A minibinder for a bacterial DUF3387 domain

A lone histidine, the only one in the target, sits on a helix in a site that mixes leucines and valines with lysines and glutamates. The target is a bacterial DUF3387 domain-containing protein, possibly just one domain of it.

Target sequence: MSPAAQQCEIELSKKEELQVKKLSKDLMEKLKNEKLVLDWRKRQQSRAQVRLTIEDVLDKGLPGIYIPELYQKKCDAVYQHVYESYYGAGKSVYA

Starting binder, 86 residues: NNSSKPRVNFYILHIAALGLILQLLIEAKMKKKKKDDKTDKIFAAILKAFLEKAAPKAENQPEPTDEEFDEALEEAKKELNKALKA

All structures and effects here came from a prediction model, not from measurement, and real binding may differ. Each variant was compared with the parent sequence, the best design up to that point. The starting binder had no reliably predicted position on the target.

1. In the K85N variant, the binder's predicted hold on the target was about the same. Neither lysine nor neutral asparagine near the end of helix 3 gave a dependable complex, and the swap was dropped.

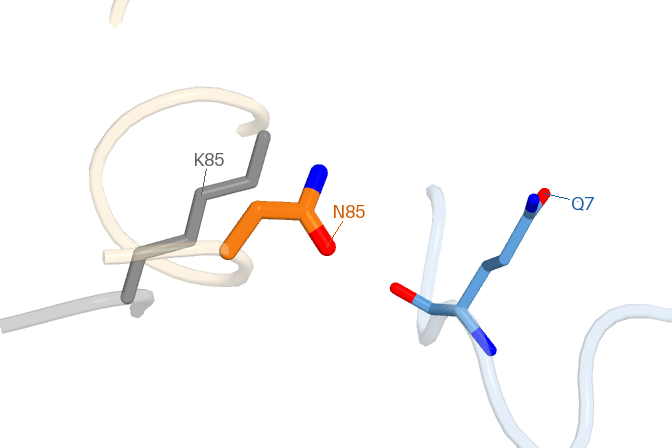
K85N near target Gln7, with the old side chain gray, the new one orange and target residues blue. Dashes in these pictures mark polar contacts in a single prediction; the text follows the consensus of the predictions, so the two can differ.

2. With K77Y, the target was expected to be held about equally tightly. The new tyrosine on helix 3 lay against target Glu11 and Leu12 and hydrogen-bonded to the Leu12 backbone. These contacts brought no overall advantage, so Lys77 stayed.

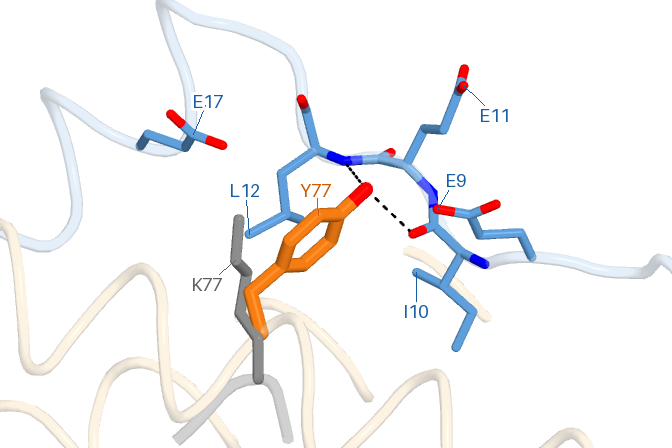
K77Y with target Glu11, Leu12 and Glu17.

3. Under L25K+E52A+E74K+N81I, predicted recognition of the target continued essentially unaltered. The swaps touched all three helices and made the binder more positive, but its placement remained uncertain. None was kept.

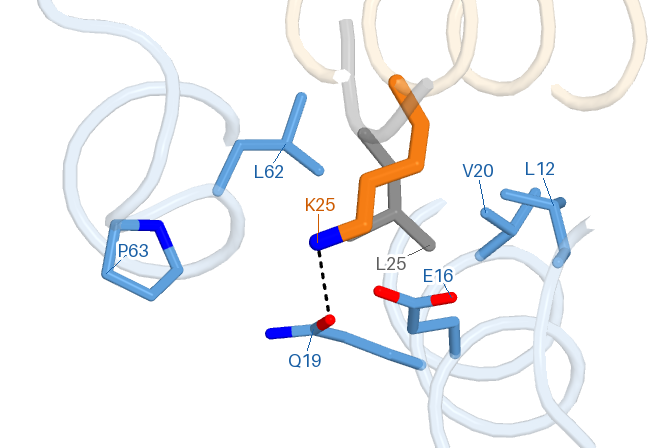
L25K with target Glu16, Gln19 and Val20.

4. L24I left the modelled affinity about where it was. Moving a branch in this hydrophobic helix 1 side chain did not settle the binder on the target, and Leu24 remained.

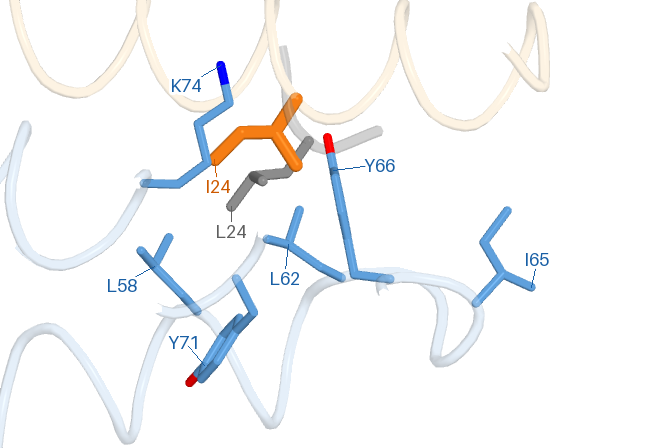
L24I with target Leu58, Leu62 and Ile65.

5. The computed effect of F43W was neutral for binding. A larger aromatic ring on helix 2 still gave no trustworthy complex, so the parent sequence stood.

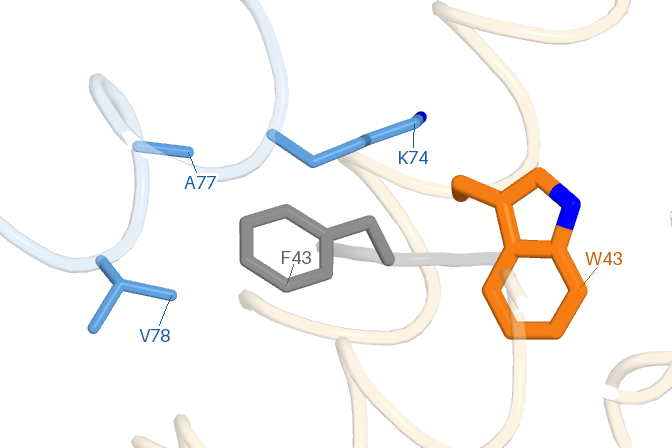
F43W with target Lys74, Ala77 and Val78.

6. In the N9Q+L73I variant, the predicted hold was stronger, and the binder now took up a defined position. Gln9 on helix 1 rested against target Ser85 and Tyr86, while Ile73 on helix 3 met target Glu17 and Lys21. Glutamine's longer reach or isoleucine's fit against those side chains' carbon stems may have helped, but neither swap was tested alone. This became the parent sequence.

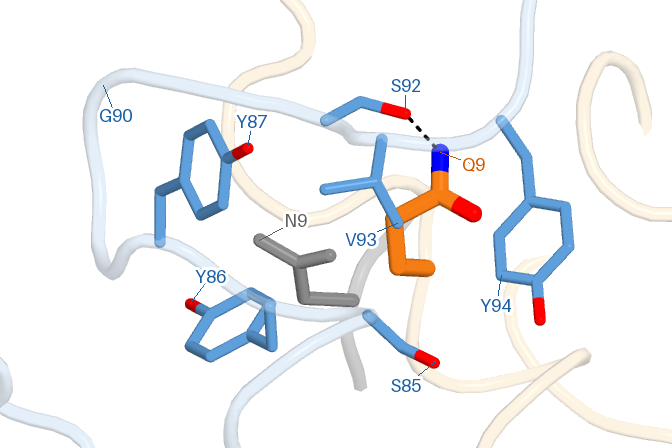
N9Q with target Ser85 and Tyr86.

7. With L13D+K32F, the target was predicted to be held far more weakly. Leu13 on helix 1 had nestled against target Met28, His81 and Val82, whereas the binder's loop residue Lys32 only grazed target Ile67. The variant lost its defined placement and was discarded. Forcing a charged aspartate into a largely nonpolar patch was the likelier cause, though the swaps were not separated.

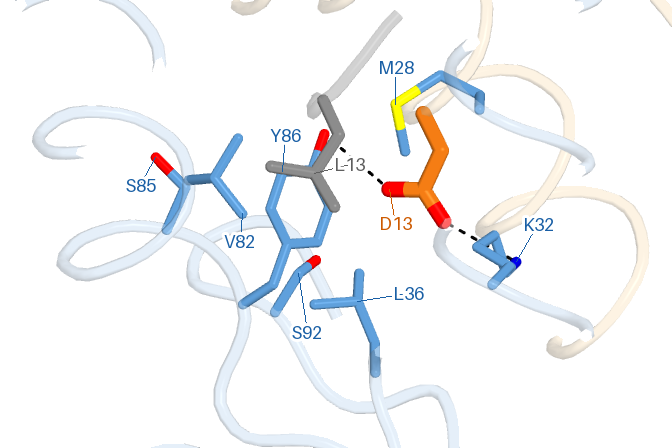
L13D with target Met28, Leu36 and Val82.

8. Under L20E, predicted recognition improved. Leu20 on helix 1 had touched target Ala77 and Val78. Glutamate kept both contacts and added a salt bridge to target Lys74 and a hydrogen bond to target His81, although binder Asp40 lost its own bridge to Lys74. The position apparently suited a carbon stem with an acidic tip, and Glu20 joined the parent sequence.

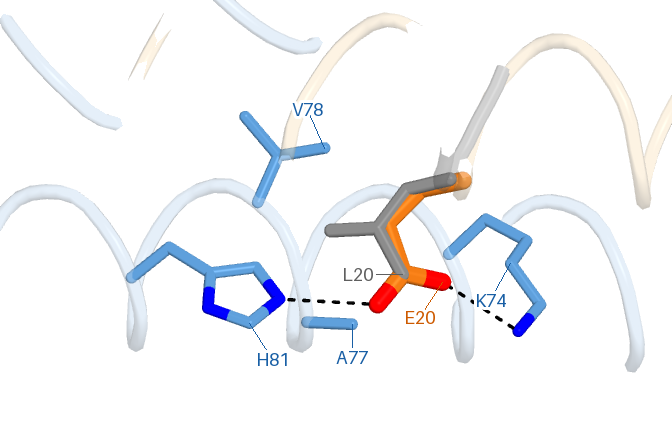
L20E with target Lys74, Ala77, Val78 and His81.

9. A17I kept the modelled affinity about level. Ala17 on helix 1 had only brushed target Ser24 and Met28; isoleucine pressed against both and reached target Leu27 and Val78. Binder Leu25 meanwhile lost contact with target Val20, perhaps offsetting the extra packing. Alanine stayed.

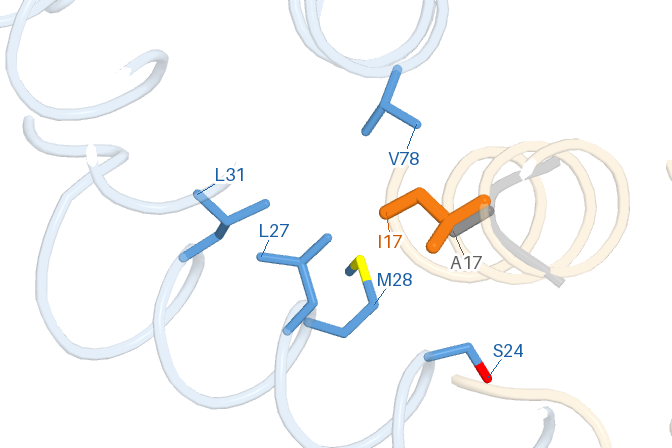
A17I with target Ser24, Leu27, Met28 and Val78.

10. The computed effect of N81L was neutral. Asn81 on helix 3 had touched target Glu9 and Ile10 and hydrogen-bonded to the Ile10 backbone. Leucine kept only the packing on Ile10, while binder Leu22 and Ile26 gained contact with target Leu12. This looked like an even trade, and it was not adopted.

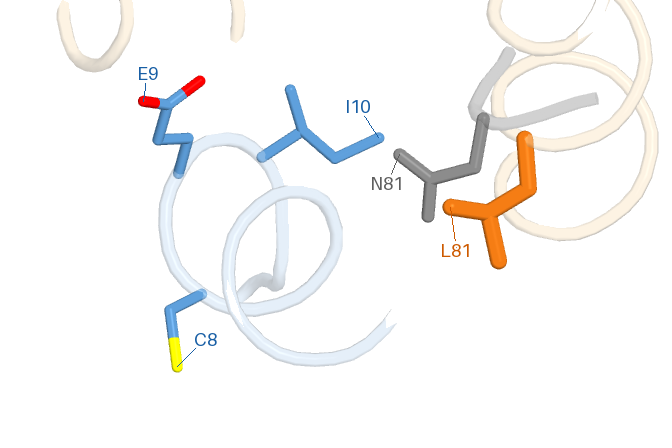
N81L with target Cys8, Glu9 and Ile10.

11. In the K29S+K33D+K35M+E63I variant, the predicted hold was far weaker, and the binder could no longer be placed reliably. Lys29 on helix 1 had lain against target Leu12 and paired with target Glu16, and Glu63 in a loop had paired with target Lys32. Of the two loop lysines swapped, Lys33 had grazed target Ile67 and Lys35 had sat near the like-charged target Lys73. Losing two salt bridges plausibly outweighed any relief of repulsion, and all four swaps were rejected.

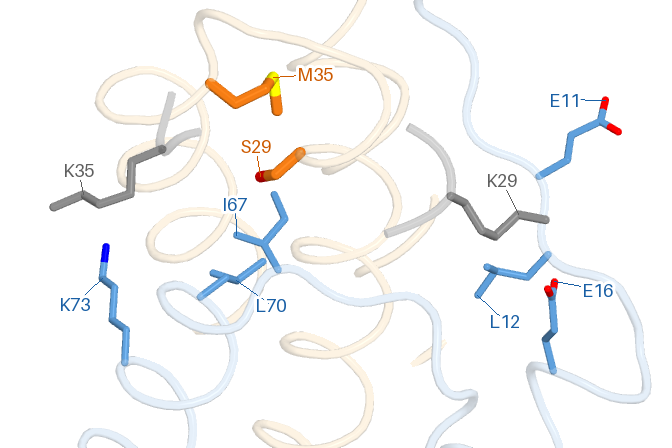
K29S and K35M laid onto the earlier design's pose, with target Leu12, Glu16 and Lys73.

12. With F69L, the target was expected to be held more tightly. Leucine on helix 3 lay against target Lys21 and Lys25, as phenylalanine had. The difference appeared on helix 1, where binder His14 gained a hydrogen bond to target Ser24 and packed against Ser24 and Lys25. The smaller side chain may have let His14 settle in, and the swap was carried forward.

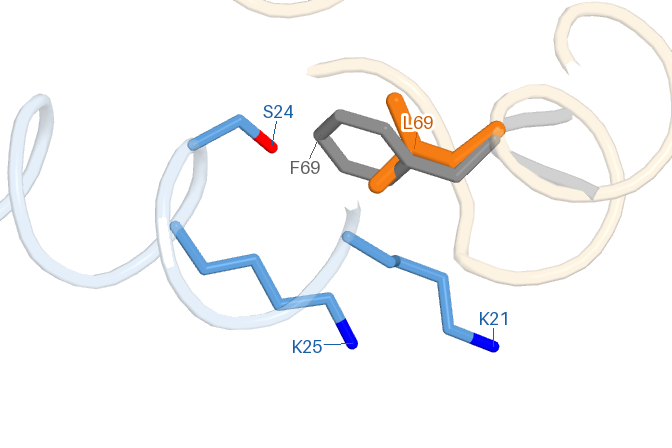
F69L with target Lys21, Ser24 and Lys25.

13. Under L18D+K85H, predicted recognition deteriorated sharply, leaving no dependable complex. Leu18 on helix 1 had covered target Val20 and Ser24, while Lys85 had only skimmed target Glu9. Putting a charge against the valine was probably the main cost, although it was not tested alone. The variant was dropped.

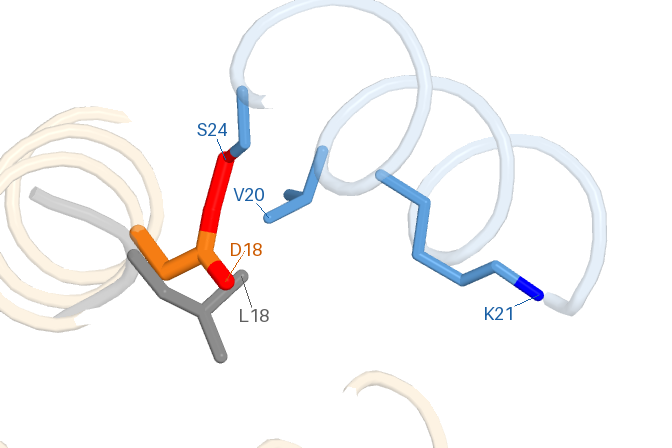
L18D with target Val20, Lys21 and Ser24.

14. E27W+K32R+E63D+L69F lowered the modelled affinity greatly. Trp27 still touched target Leu70, Arg32 remained marginal, Asp63 kept the bridge to target Lys32, and Phe69 still met target Lys21 and Lys25. Binder Asp40 even gained a bridge to target Lys73. However, His14 lost the contacts it had acquired with F69L. That fitted the idea that phenylalanine hindered it, though the other swaps may have contributed. None was kept.

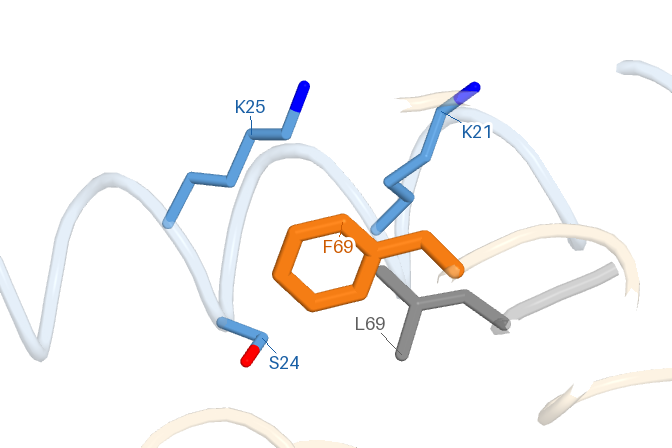
L69F with target Lys21, Ser24 and Lys25.

15. The computed effect of K85N, now on a binder with a defined position, was neutral. A glancing contact with target Glu9 became an equally faint one with target Gln7. This helix end seemed to contribute little, and the parent sequence stood.

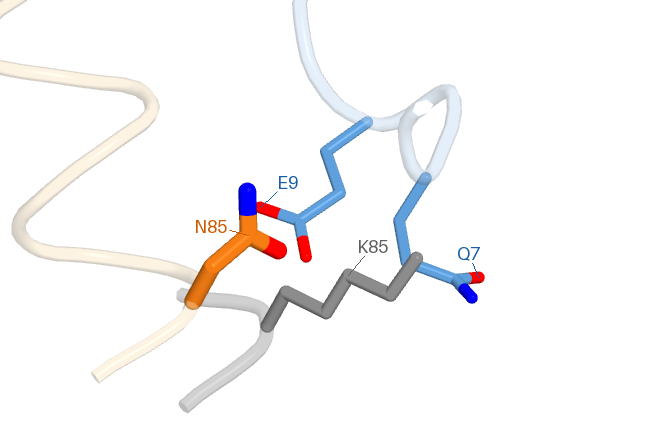
K85N with target Gln7 and Glu9.

16. In the N81L variant of the current parent sequence, the predicted hold was about unchanged. Leucine gave up asparagine's backbone hydrogen bond and only brushed target Ile10, and binder Lys77 lost contact with target Leu12. That hydrogen bond appeared dispensable, but the swap was not taken up.

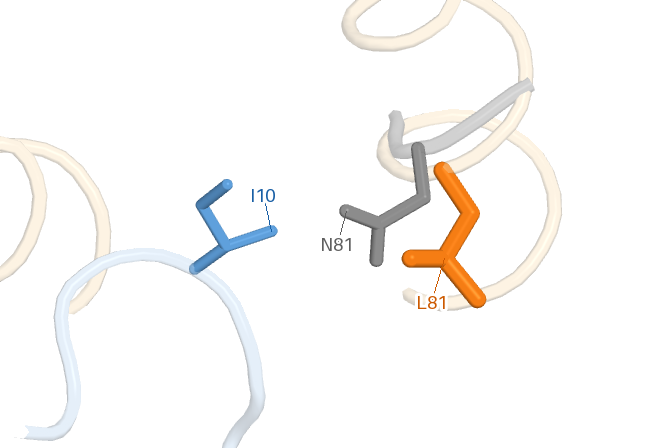
N81L with target Ile10, the old binder laid onto the new pose.

17. With L25K, the target was expected to be held about as tightly as before. Leu25 on helix 1 had touched target Glu16; lysine formed a salt bridge with it, hydrogen-bonded to target Gln19 and reached target Val20. Binder Asp40 gained a bridge to target Lys73, but binder Lys29 and Lys77 lost packing on target Glu16 and Leu12, respectively. Gains and losses may have cancelled, and Leu25 stayed.

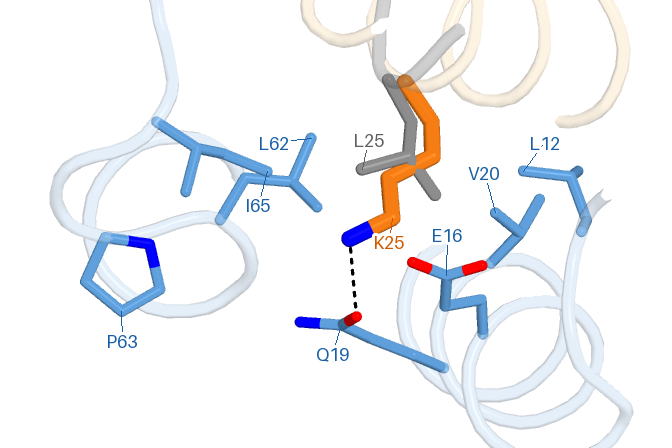
L25K with target Glu16, Gln19 and Val20.

18. Under E63A, predicted recognition was essentially unaltered. Alanine gave up the loop's salt bridge to target Lys32, with small packing shifts elsewhere. The bridge thus seemed expendable, suggesting that the collapse in variant 11 owed more to other swaps, perhaps K29S. Glu63 was retained.

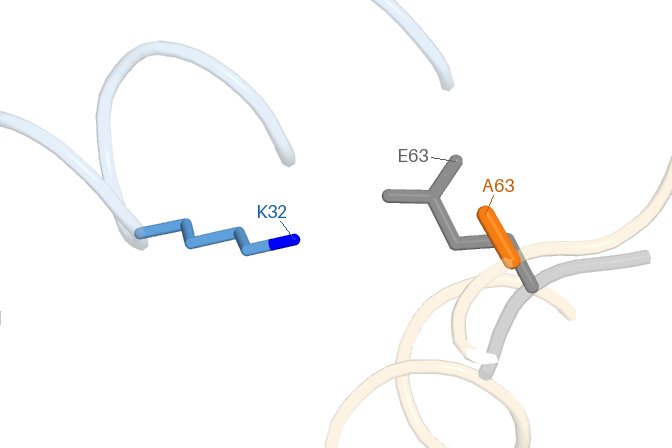
E63A with target Lys32.

19. E52A+A76L+N81L+K85N raised the modelled affinity. Positions 52 on helix 2 and 76 on helix 3 had no lasting target contact before or after; Leu81 packed on target Ile10 and Asn85 grazed target Cys8. Elsewhere, binder Glu27 and Asp40 gained bridges to target Lys74 and Lys73, respectively, and binder Lys29 reached Ile10, while Gln23, Ile26 and Ala28 each lost a packing contact. The swapped residues' own contacts did not explain the gain. Alanine and leucine may have steadied the helices, but no single swap could be credited. All four were kept.

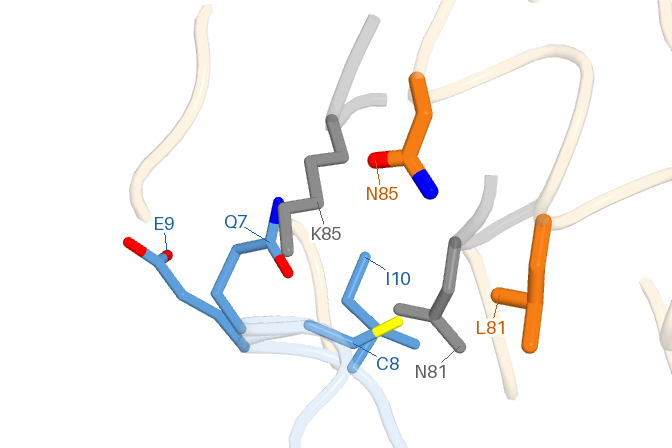
N81L and K85N with target Gln7, Cys8, Glu9 and Ile10.

That variant was the best overall, with a confidently modelled interface and far better predicted binding than the start. It carried N9Q+L20E+E52A+F69L+L73I+A76L+N81L+K85N.

Final sequence: NNSSKPRVQFYILHIAALGEILQLLIEAKMKKKKKDDKTDKIFAAILKAFLAKAAPKAENQPEPTDEELDEAIEELKKELLKALNA

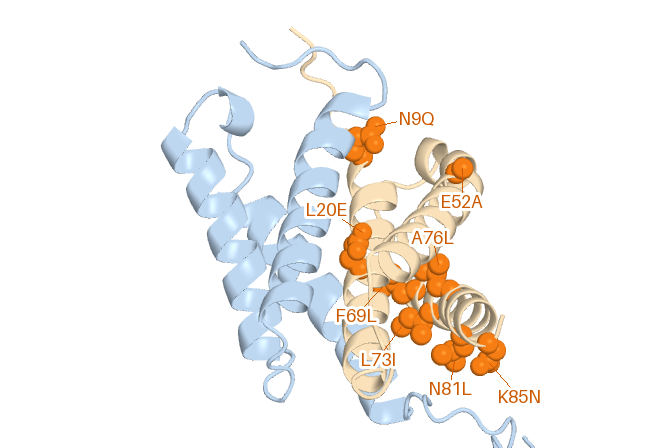
The final complex, with the target pale blue, the binder pale orange and side chains that differ from the start as orange spheres.

For this target, the predictions favored a hydrophobic face on binder helix 1: Leu13 against target Met28, His81 and Val82, Leu18 and Ile21 against target Val20 and Ser24, and Leu24 against target Leu62 and Leu70. Polar side chains suited places where they had partners, notably binder Glu20 with target Lys74 and His81, His14 with target Ser24, and Lys29 with target Glu16. On helix 3, the favored design set aliphatic Leu69 and Ile73 along target Lys21, with binder Asp66 and Asp70 pairing with its charge.

The predictions argued against phenylalanine at binder position 69 and, from combined swaps only, against aspartate at 13 or 18 and removal of Lys29. Extra bulk at 17, lysine at 25 and the salt bridge from 63 made little predicted difference.